The target is a bacterial DUF6362 domain-containing protein.

Target sequence: MSNEKKLQPVESYVEERLRSAARTLRRLPDTKVQGYFSAWPAIIREPLEILQMEPEPMRVRPSMEDITEMEEVLFVWLKFLEPEERRLVWLRAERVRWKLICWRFGVGRTKAWEMYRTALARIGAKLH

Starting minibinder sequence: QEKKKKEKELFLKLLRLYHRMKKLLEKDIVGDPSQDKKIDKMYNDLSKEMSEYREELKKLRKQ

A model of the two together, with the target as the first chain:
């Protein structure tokens, strides 16, 4: 098990970037105060000011660097993947348990892990 | 100032775009294979929109 879970350095980097992107996405301000079909959200505080002007630098609040890195993952890296690969890496970025992933994809742990590592490697190969 | 106002508007557009991407990913993990082409098209459309906002923001910051 531990030998099959080893990742190459570039694959580990990709994995961490995916996990960071998921964390950043969860920490973004909510824009649904008036709903998406309403007029421009005049009552919501400006997201930039909320991110910069909180009384304390929130450890859960993303920096602009975090957001930029998240953008690259979401809009560039995930597009390198086939749909099934994208689903798998994003479920793992959200830290969904392997048991649930295996059930969702109808495969065993070894196959699921091989699919995952292959997807990380595919992203890593495009970064070079 | 007008530059800061435009920059704030672009960040609001980007924030809404990120939430649309979040919703797309939530739908994508449901995993209906018959929707794969539709999901990919939505992905590409969001990516183009994001690139447009980022290019506009880059131009504002060069001023």
């Amino acid at each position: 098990m531990s030998n099959e879970k080893k990742l190459q350095p570039v694959e580990s980097y990709v994995e961490e970037r995916l996990r960071s992107a998921a964390r950043t996405l969860r920490r973004l301000p909510d824009t649904k105060v008036q709903g998406y079909f309403s007029a421009w959200p005049a009552i919501i505080r400006e997201p930039l000011e909320i991110l910069q002007m909180e009384p304390e630098p929130m450890r859960v609040r993303p920096s602009m660097e975090d957001i930029t890195e998240m953008e690259e993952v979401l809009f560039v890296w995930l597009k390198f993947l086939e749909p099934e690969e994208r689903r798998l890496v994003w479920l793992r970025a959200e830290r969904v348990r392997w048991k649930l992933i295996c059930w969702r994809f109808g495969v065993g742990r070894t196959k699921a892990w091989e699919m995952y590592r292959t997807a990380l490697a595919r992203i890593g190969a495009k970064l070079h | 100032q007008e530059k800061k106002k435009k920059e704030k508007e672009l960040f609001l557009k980007l924030l809404r775009l990120y939430h649309r991407m979040k919703k797309l990913l939530e739908k994508d993990i449901v995993g209906d294979p018959s929707q794969d082409k539709k999901i990919d098209k939505m992905y590409n459309d969001l990516s183009k929109e994001m690139s447009e906002y980022r290019e506009e923001l880059k131009k504002l910051r060069k001023q």

All structures and changes in binding described here are computational predictions, not laboratory measurements.

## Variant 1: both helices and the loop

The binder edits L15M, L25W, G31D and Y43D sharply decrease predicted affinity relative to the starting design, the initial reference. There, L15 and L25 in the binder's first helix lie against the target's L28, P29 and T31 and its W90, respectively. Binder Y43, in the second helix, meets target L78, K79 and R86, while the loop residue G31 has little contact. The variant has no reliable modelled placement, so the loss cannot be traced to particular contacts.

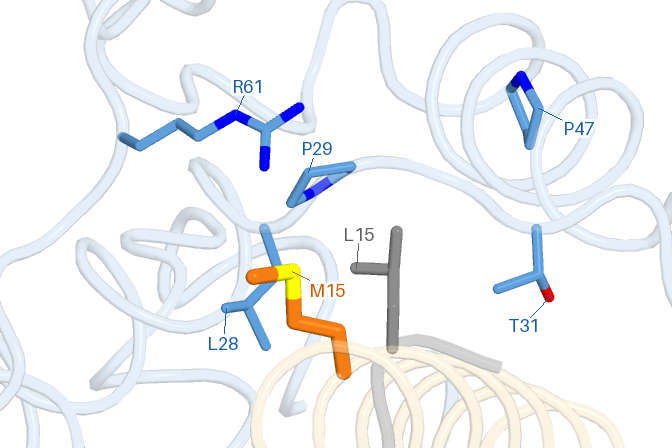
L15M near target L28, P29 and T31, with the old side chain gray, the new one orange and target residues blue. The close-ups each come from a single predicted structure, whose polar contacts are dashed; the discussion ignores those that don't recur across predictions.

## Variant 2: position 19

With H19F alone, predicted affinity decreases. The binder's histidine, in the first helix, hydrogen-bonds to the backbone of target P29 and rests against T31. Phenylalanine has no polar side-chain atom to make that bond and lies against target D30 instead. Trading a hydrogen bond for a nonpolar ring beside an acid plausibly explains the loss.

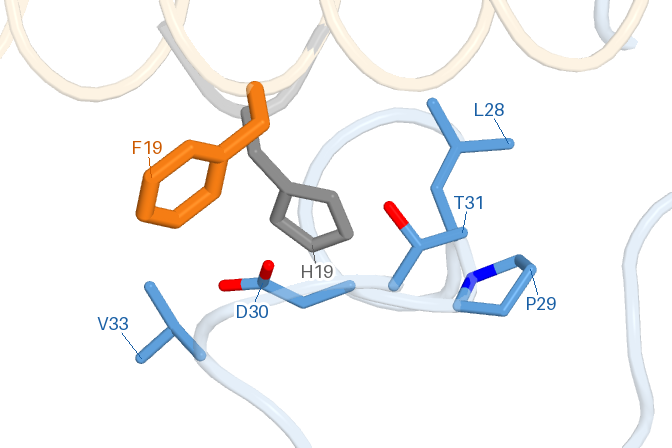
H19F with target P29, D30 and T31.

## Variant 3: positions 16, 18, 39 and 47

Predicted affinity decreases with R16K, Y18W, I39V and S47D. Binder Y18, in the first helix, lies among target L28, I67, M70, E71 and F75 and hydrogen-bonds to E71. Tryptophan preserves all of this except the F75 contact. The binder's new K16 reaches target T31, and its D47 forms a salt bridge with target K79, but its M50 loses touch with E71. With gains and losses mixed, no single cause emerges.

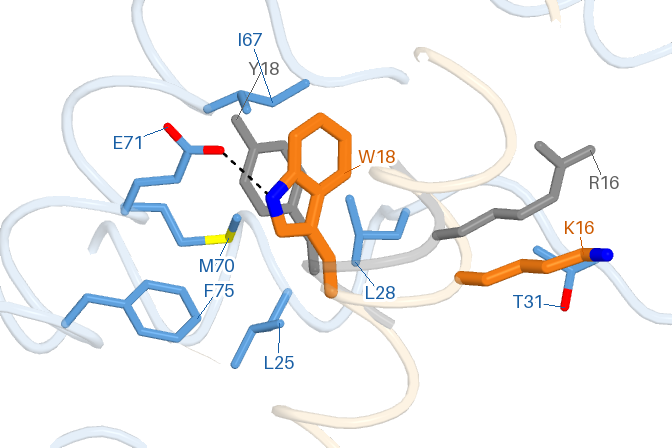
Y18W and R16K with target L28, T31, I67, M70, E71 and F75.

## Variant 4: positions 15, 16, 44 and 47

L15Q, R16K, N44I and S47A bring a large decrease in predicted affinity. The binder shifts on the target. Glutamine 15 only grazes target P29, where leucine also covered L28 and T31, and binder H19 loses its bond to P29. Isoleucine 44 cannot make the asparagine's hydrogen bond to target K79. A polar side chain may be a poor match for the largely nonpolar patch around L28 and P29, though the edits are not separated.

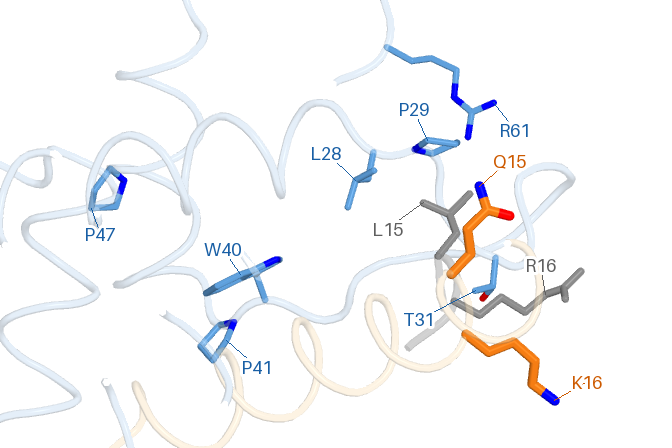
L15Q and R16K with target L28, P29 and T31.

## Variant 5: position 31

The single edit G31S increases predicted affinity. In the binder's loop, glycine makes only glancing contact with target R87 and R104, whereas serine brings a hydrogen bond to R104 involving the backbone. Serine is less flexible than glycine and may hold the loop in a shape suited to that bond. The gain comes even though binder D36 now sits near the like-charged target E84. This variant becomes the reference.

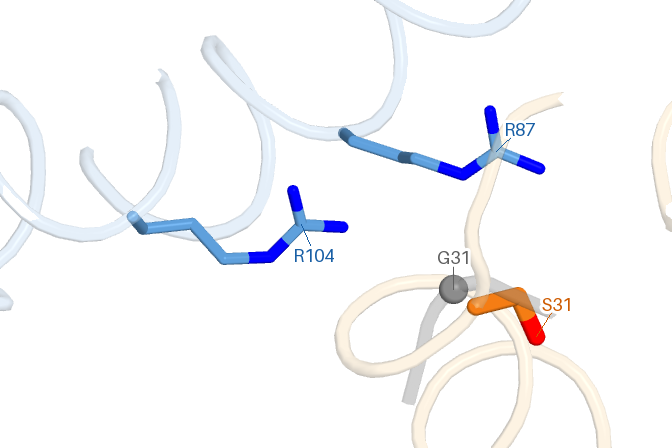
G31S with target R87 and R104.

## Variant 6: positions 16, 18, 43 and 50

R16I, Y18S, Y43I and M50N leave predicted affinity essentially unchanged, and the reference stays. This is surprising, because serine 18 gives up the tyrosine's broad contact and its hydrogen bond to target E71. Isoleucine 43 keeps target R86 but loses L78, and asparagine 50 keeps F75 but loses E71. New contacts from binder L25 to target L78 and from binder S47 to target F75 may compensate. Evidently Y18 is replaceable in this combination.

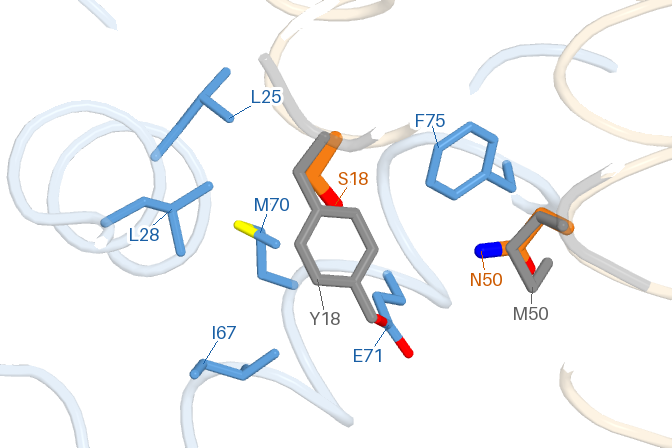
Y18S and M50N with target L28, I67, M70, E71 and F75.

## Variant 7: the second helix

Predicted affinity decreases steeply with D36Y, Y43Q, N44W and R54Y. The reference has salt bridges from binder D36 to target R87 and from binder R54 to target E71. Both tyrosines still touch these partners, and Y36 hydrogen-bonds to R87, but neither supplies a charge. Glutamine 43 also gives up close contact with target L78 and R86. The lost charge pairing is a likely contributor.

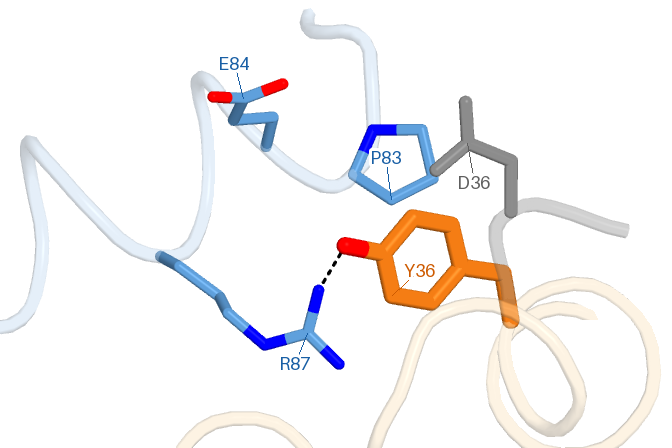
D36Y with target P83, E84 and R87.

## Variant 8: positions 15, 16, 28 and 47

Combining L15E, R16K, D28N and S47N decreases predicted affinity. Binder D28, near the end of the first helix, forms salt bridges with target R86 and R87. Asparagine has a similar shape and hydrogen-bonds to R87, but is neutral. Meanwhile, glutamate 15 makes none of the leucine's contacts with target L28, P29 and T31. Either loss could outweigh the new contact between binder N47 and target F75.

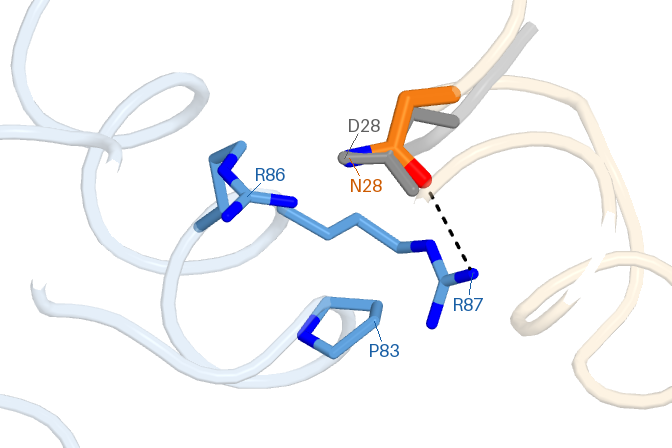
D28N with target P83, R86 and R87.

## Variant 9: positions 29, 33, 44 and 50

With I29M, P33G, N44D and M50H, predicted affinity increases. At the end of the binder's first helix, methionine 29 keeps the isoleucine's contacts with target W90 and L91 and its backbone bond to R104, and also reaches E94. In the second helix, histidine 50 stays against target E71 and F75 and adds a hydrogen bond to E71. Binder G33 and D44 hardly meet the target, and binder D36 is no longer close to target E84. Any of these changes may help, and all four edits pass into the new reference.

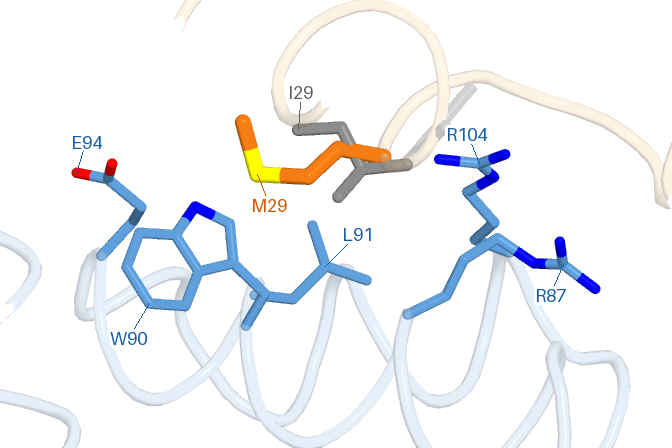
I29M with target W90, L91, E94 and R104.

## Variant 10: positions 11, 19, 21 and 36

A large decrease in predicted affinity follows F11N, H19Y, M21R and D36S. Asparagine 11 loses the phenylalanine's aromatic contact with target W40, and serine 36 reduces the salt bridge with target R87 to a hydrogen bond. Tyrosine 19 retains the bond to target P29. Arginine 21 keeps the methionine's contacts with target L74 and F75 and bonds to the L74 backbone, but places a charge on a nonpolar surface, which may be costly.

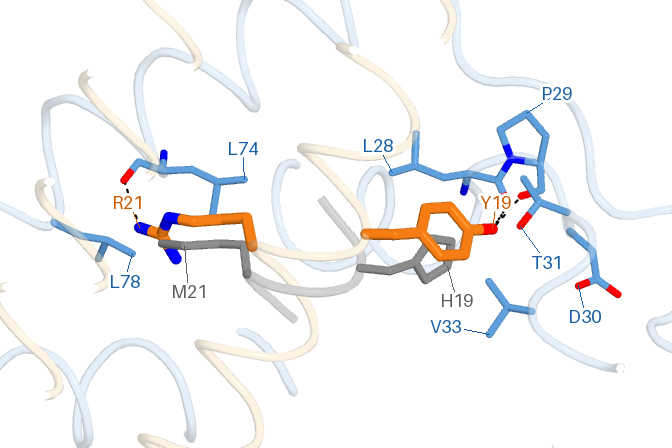
H19Y and M21R with target P29, T31, V33 and L74.

## Variant 11: position 30

V30K makes no appreciable difference to predicted affinity and is not carried forward. This binder position, just before the loop, only brushes target R104 with either valine or lysine. So little contact probably explains why even an added positive charge is tolerated.

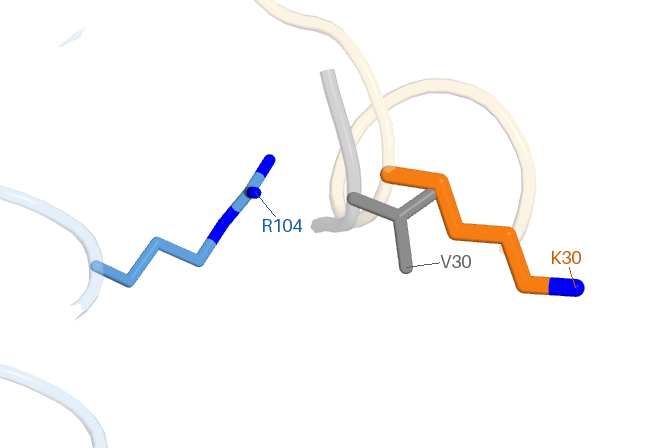
V30K with target R104.

## Variant 12: positions 14, 25, 28 and 47

Predicted affinity decreases markedly with L14N, L25Y, D28Q and S47I. The interface nevertheless gains contacts: tyrosine 25 reaches beyond target W90 to L74, L78 and R86, and isoleucine 47 settles against target F75 and K79. Glutamine 28, however, forfeits the salt bridges with target R86 and R87. As with D28N, the missing charge is a plausible cause, although the bulkier tyrosine may also fit poorly.

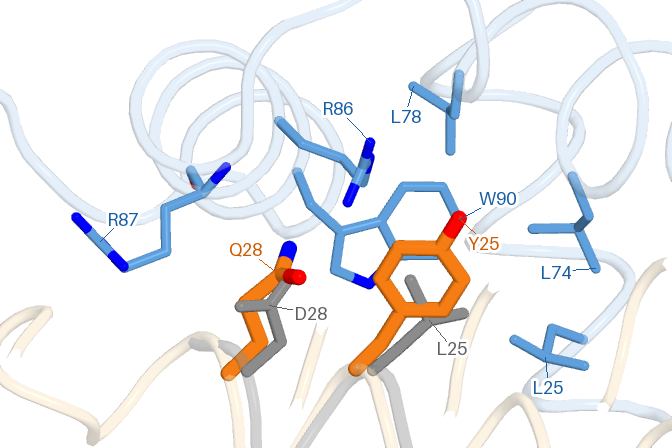
L25Y and D28Q with target L74, L78, R86, R87 and W90.

## Variant 13: positions 22, 29, 30 and 43

Predicted affinity holds about level with K22R, M29V, V30Q and Y43I, so the reference is retained. Valine 29 no longer reaches target E94, but keeps W90, L91 and the backbone bond to R104, suggesting that the extra reach of methionine is dispensable. Arginine 22 lies against the target's L25 as lysine did, and glutamine 30 stays peripheral. Isoleucine again substitutes for binder Y43, touching target K79 and R86.

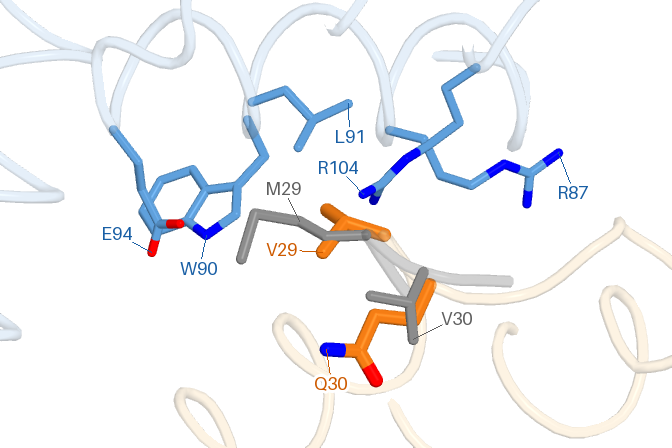
M29V and V30Q with target W90, L91, E94 and R104.

## Variant 14: position 19

H19N leaves predicted affinity about the same and is not adopted. The binder's asparagine loses the contact with target T31 but preserves the hydrogen bond to the P29 backbone. Set beside H19F, this suggests that the bond matters more than the ring. Tyrosine also kept the bond in variant 10, where other edits may account for the decrease.

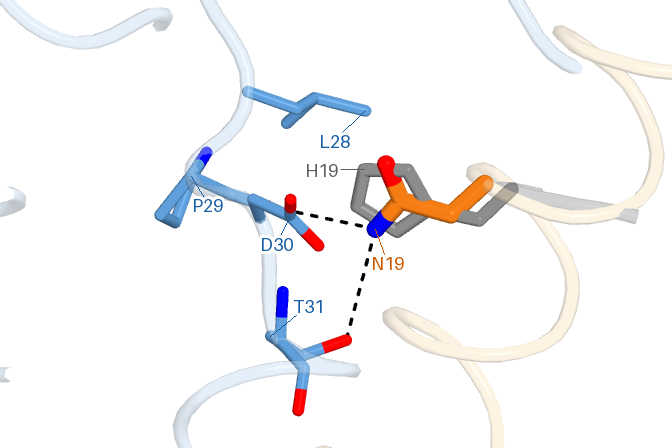
H19N with target P29, D30 and T31.

## Variant 15: position 15

On its own, L15P greatly decreases predicted affinity. In the current reference, binder L15 nestles among target L28, P29, T31 and W40. Proline retains only T31, and binder H19 loses its bond to target P29. Proline also lacks the backbone NH that a helix needs, so the cost may reflect a distorted first helix as well as lost nonpolar contact.

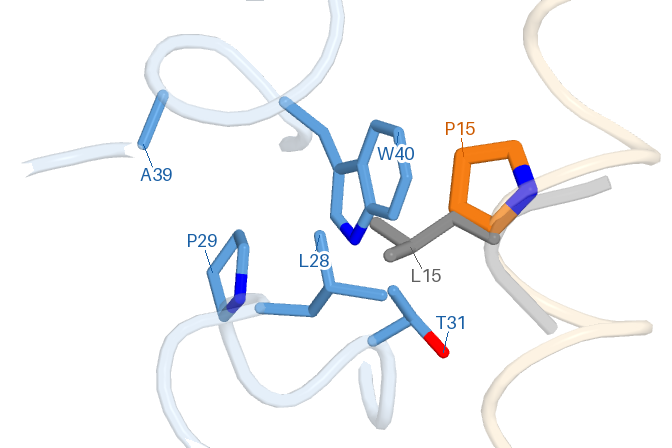
L15P with target L28, P29, T31 and W40.

## Variant 16: positions 12, 15, 25 and 40

L12F, L15F, L25F and D40E together decrease predicted affinity. Phenylalanine 12 loses the leucine's contact with target F37, and phenylalanine 15 keeps only target P29. Phenylalanine 25 spreads from target W90 onto L74, L78 and the target's own L25, while glutamate 40 preserves the salt bridge with target R86. At binder positions 12 and 15, shape seems to matter as well as hydrophobicity, since the larger rings make less contact.

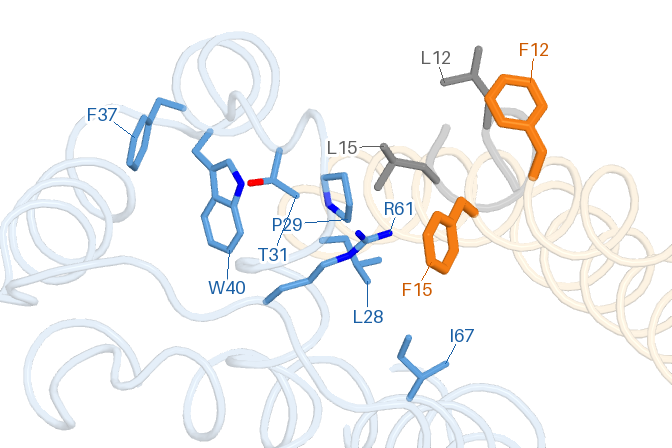
L15F and L12F with target L28, P29, T31, F37 and W40.

## Variant 17: positions 14, 15, 28 and 29

The edits L14K, L15V, D28E and M29R decrease predicted affinity by a wide margin. Glutamate 28 keeps both salt bridges with target R86 and R87, and arginine 29 adds one with target E94. However, that arginine loses target W90 and the backbone bond to R104. The shorter valine 15 touches target Y36 and W40 but leaves L28, P29 and T31. The new charge pairing apparently cannot make up for the other changes.

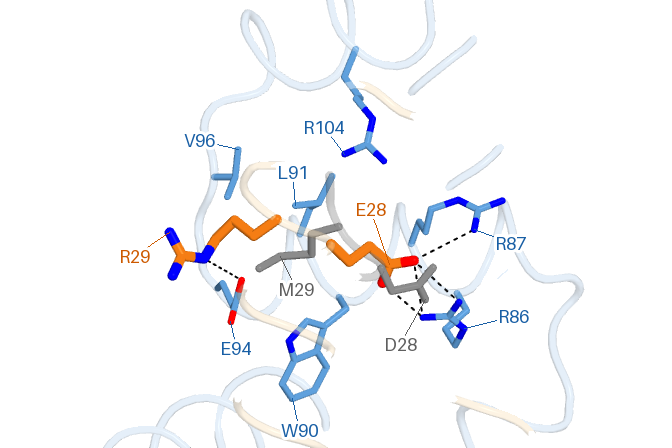
M29R and D28E with target R86, R87, W90, E94 and R104.

## Variant 18: the first helix

Predicted affinity decreases strongly with F11Y, L14A, L15E and L25A. The binder shifts: tyrosine 11 loses target W40, glutamate 15 only skims target G35 and Y36, and binder H19 no longer bonds to target P29. Alanine 25 still touches target W90. As with L15Q, removing the leucine may loosen this part of the helix, though the other edits could share the responsibility.

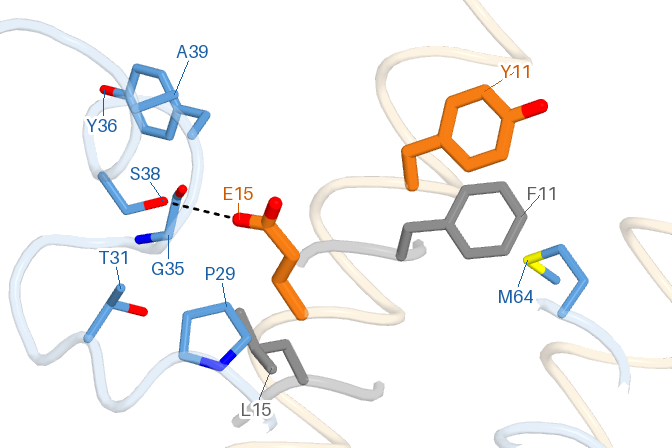
L15E and F11Y with target P29, T31, G35 and Y36.

## The resulting design

The best design overall is variant 9, which carries I29M, G31S, P33G, N44D and M50H. Its interface is confidently modelled, and its predicted affinity is much higher than that of the starting design.

Final sequence: QEKKKKEKELFLKLLRLYHRMKKLLEKDMVSDGSQDKKIDKMYDDLSKEHSEYREELKKLRKQ

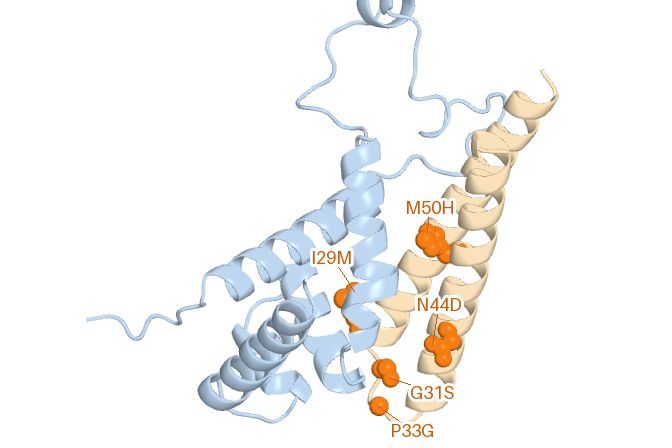
The final complex, with the target pale blue, the binder pale orange and side chains that differ from the start as orange spheres.

## What the target asks of a binder

The predictions favor a first helix with well-fitted nonpolar side chains. Leucine at binder position 15 suits target L28, P29, T31 and W40, and every variant replacing it fares worse, although only proline is tested alone. Binder F11, L12, M21 and L25 extend the nonpolar contact to target W40, F37, L74, F75 and W90. At binder position 29, methionine, isoleucine and valine all meet target W90 and L91.

Polar contacts complete the modelled interface. Binder position 19 favors a hydrogen-bond donor for the target P29 backbone, such as histidine or asparagine. Serine is preferred over glycine at binder position 31, beside target R104. Acids at binder positions 28, 36 and 40 complement target R86 and R87, while binder H50 and R54 pair with target E71. Binder position 30 is permissive, and in some combinations position 43 accepts isoleucine and position 18 accepts serine.

The predictions argue against proline at binder position 15 and phenylalanine at 19. More tentatively, since the evidence comes from combined edits, they disfavor neutralizing binder D28 or D36, resizing its L25, or placing charges against the target's nonpolar patches. Added contacts alone are no guarantee of higher predicted affinity.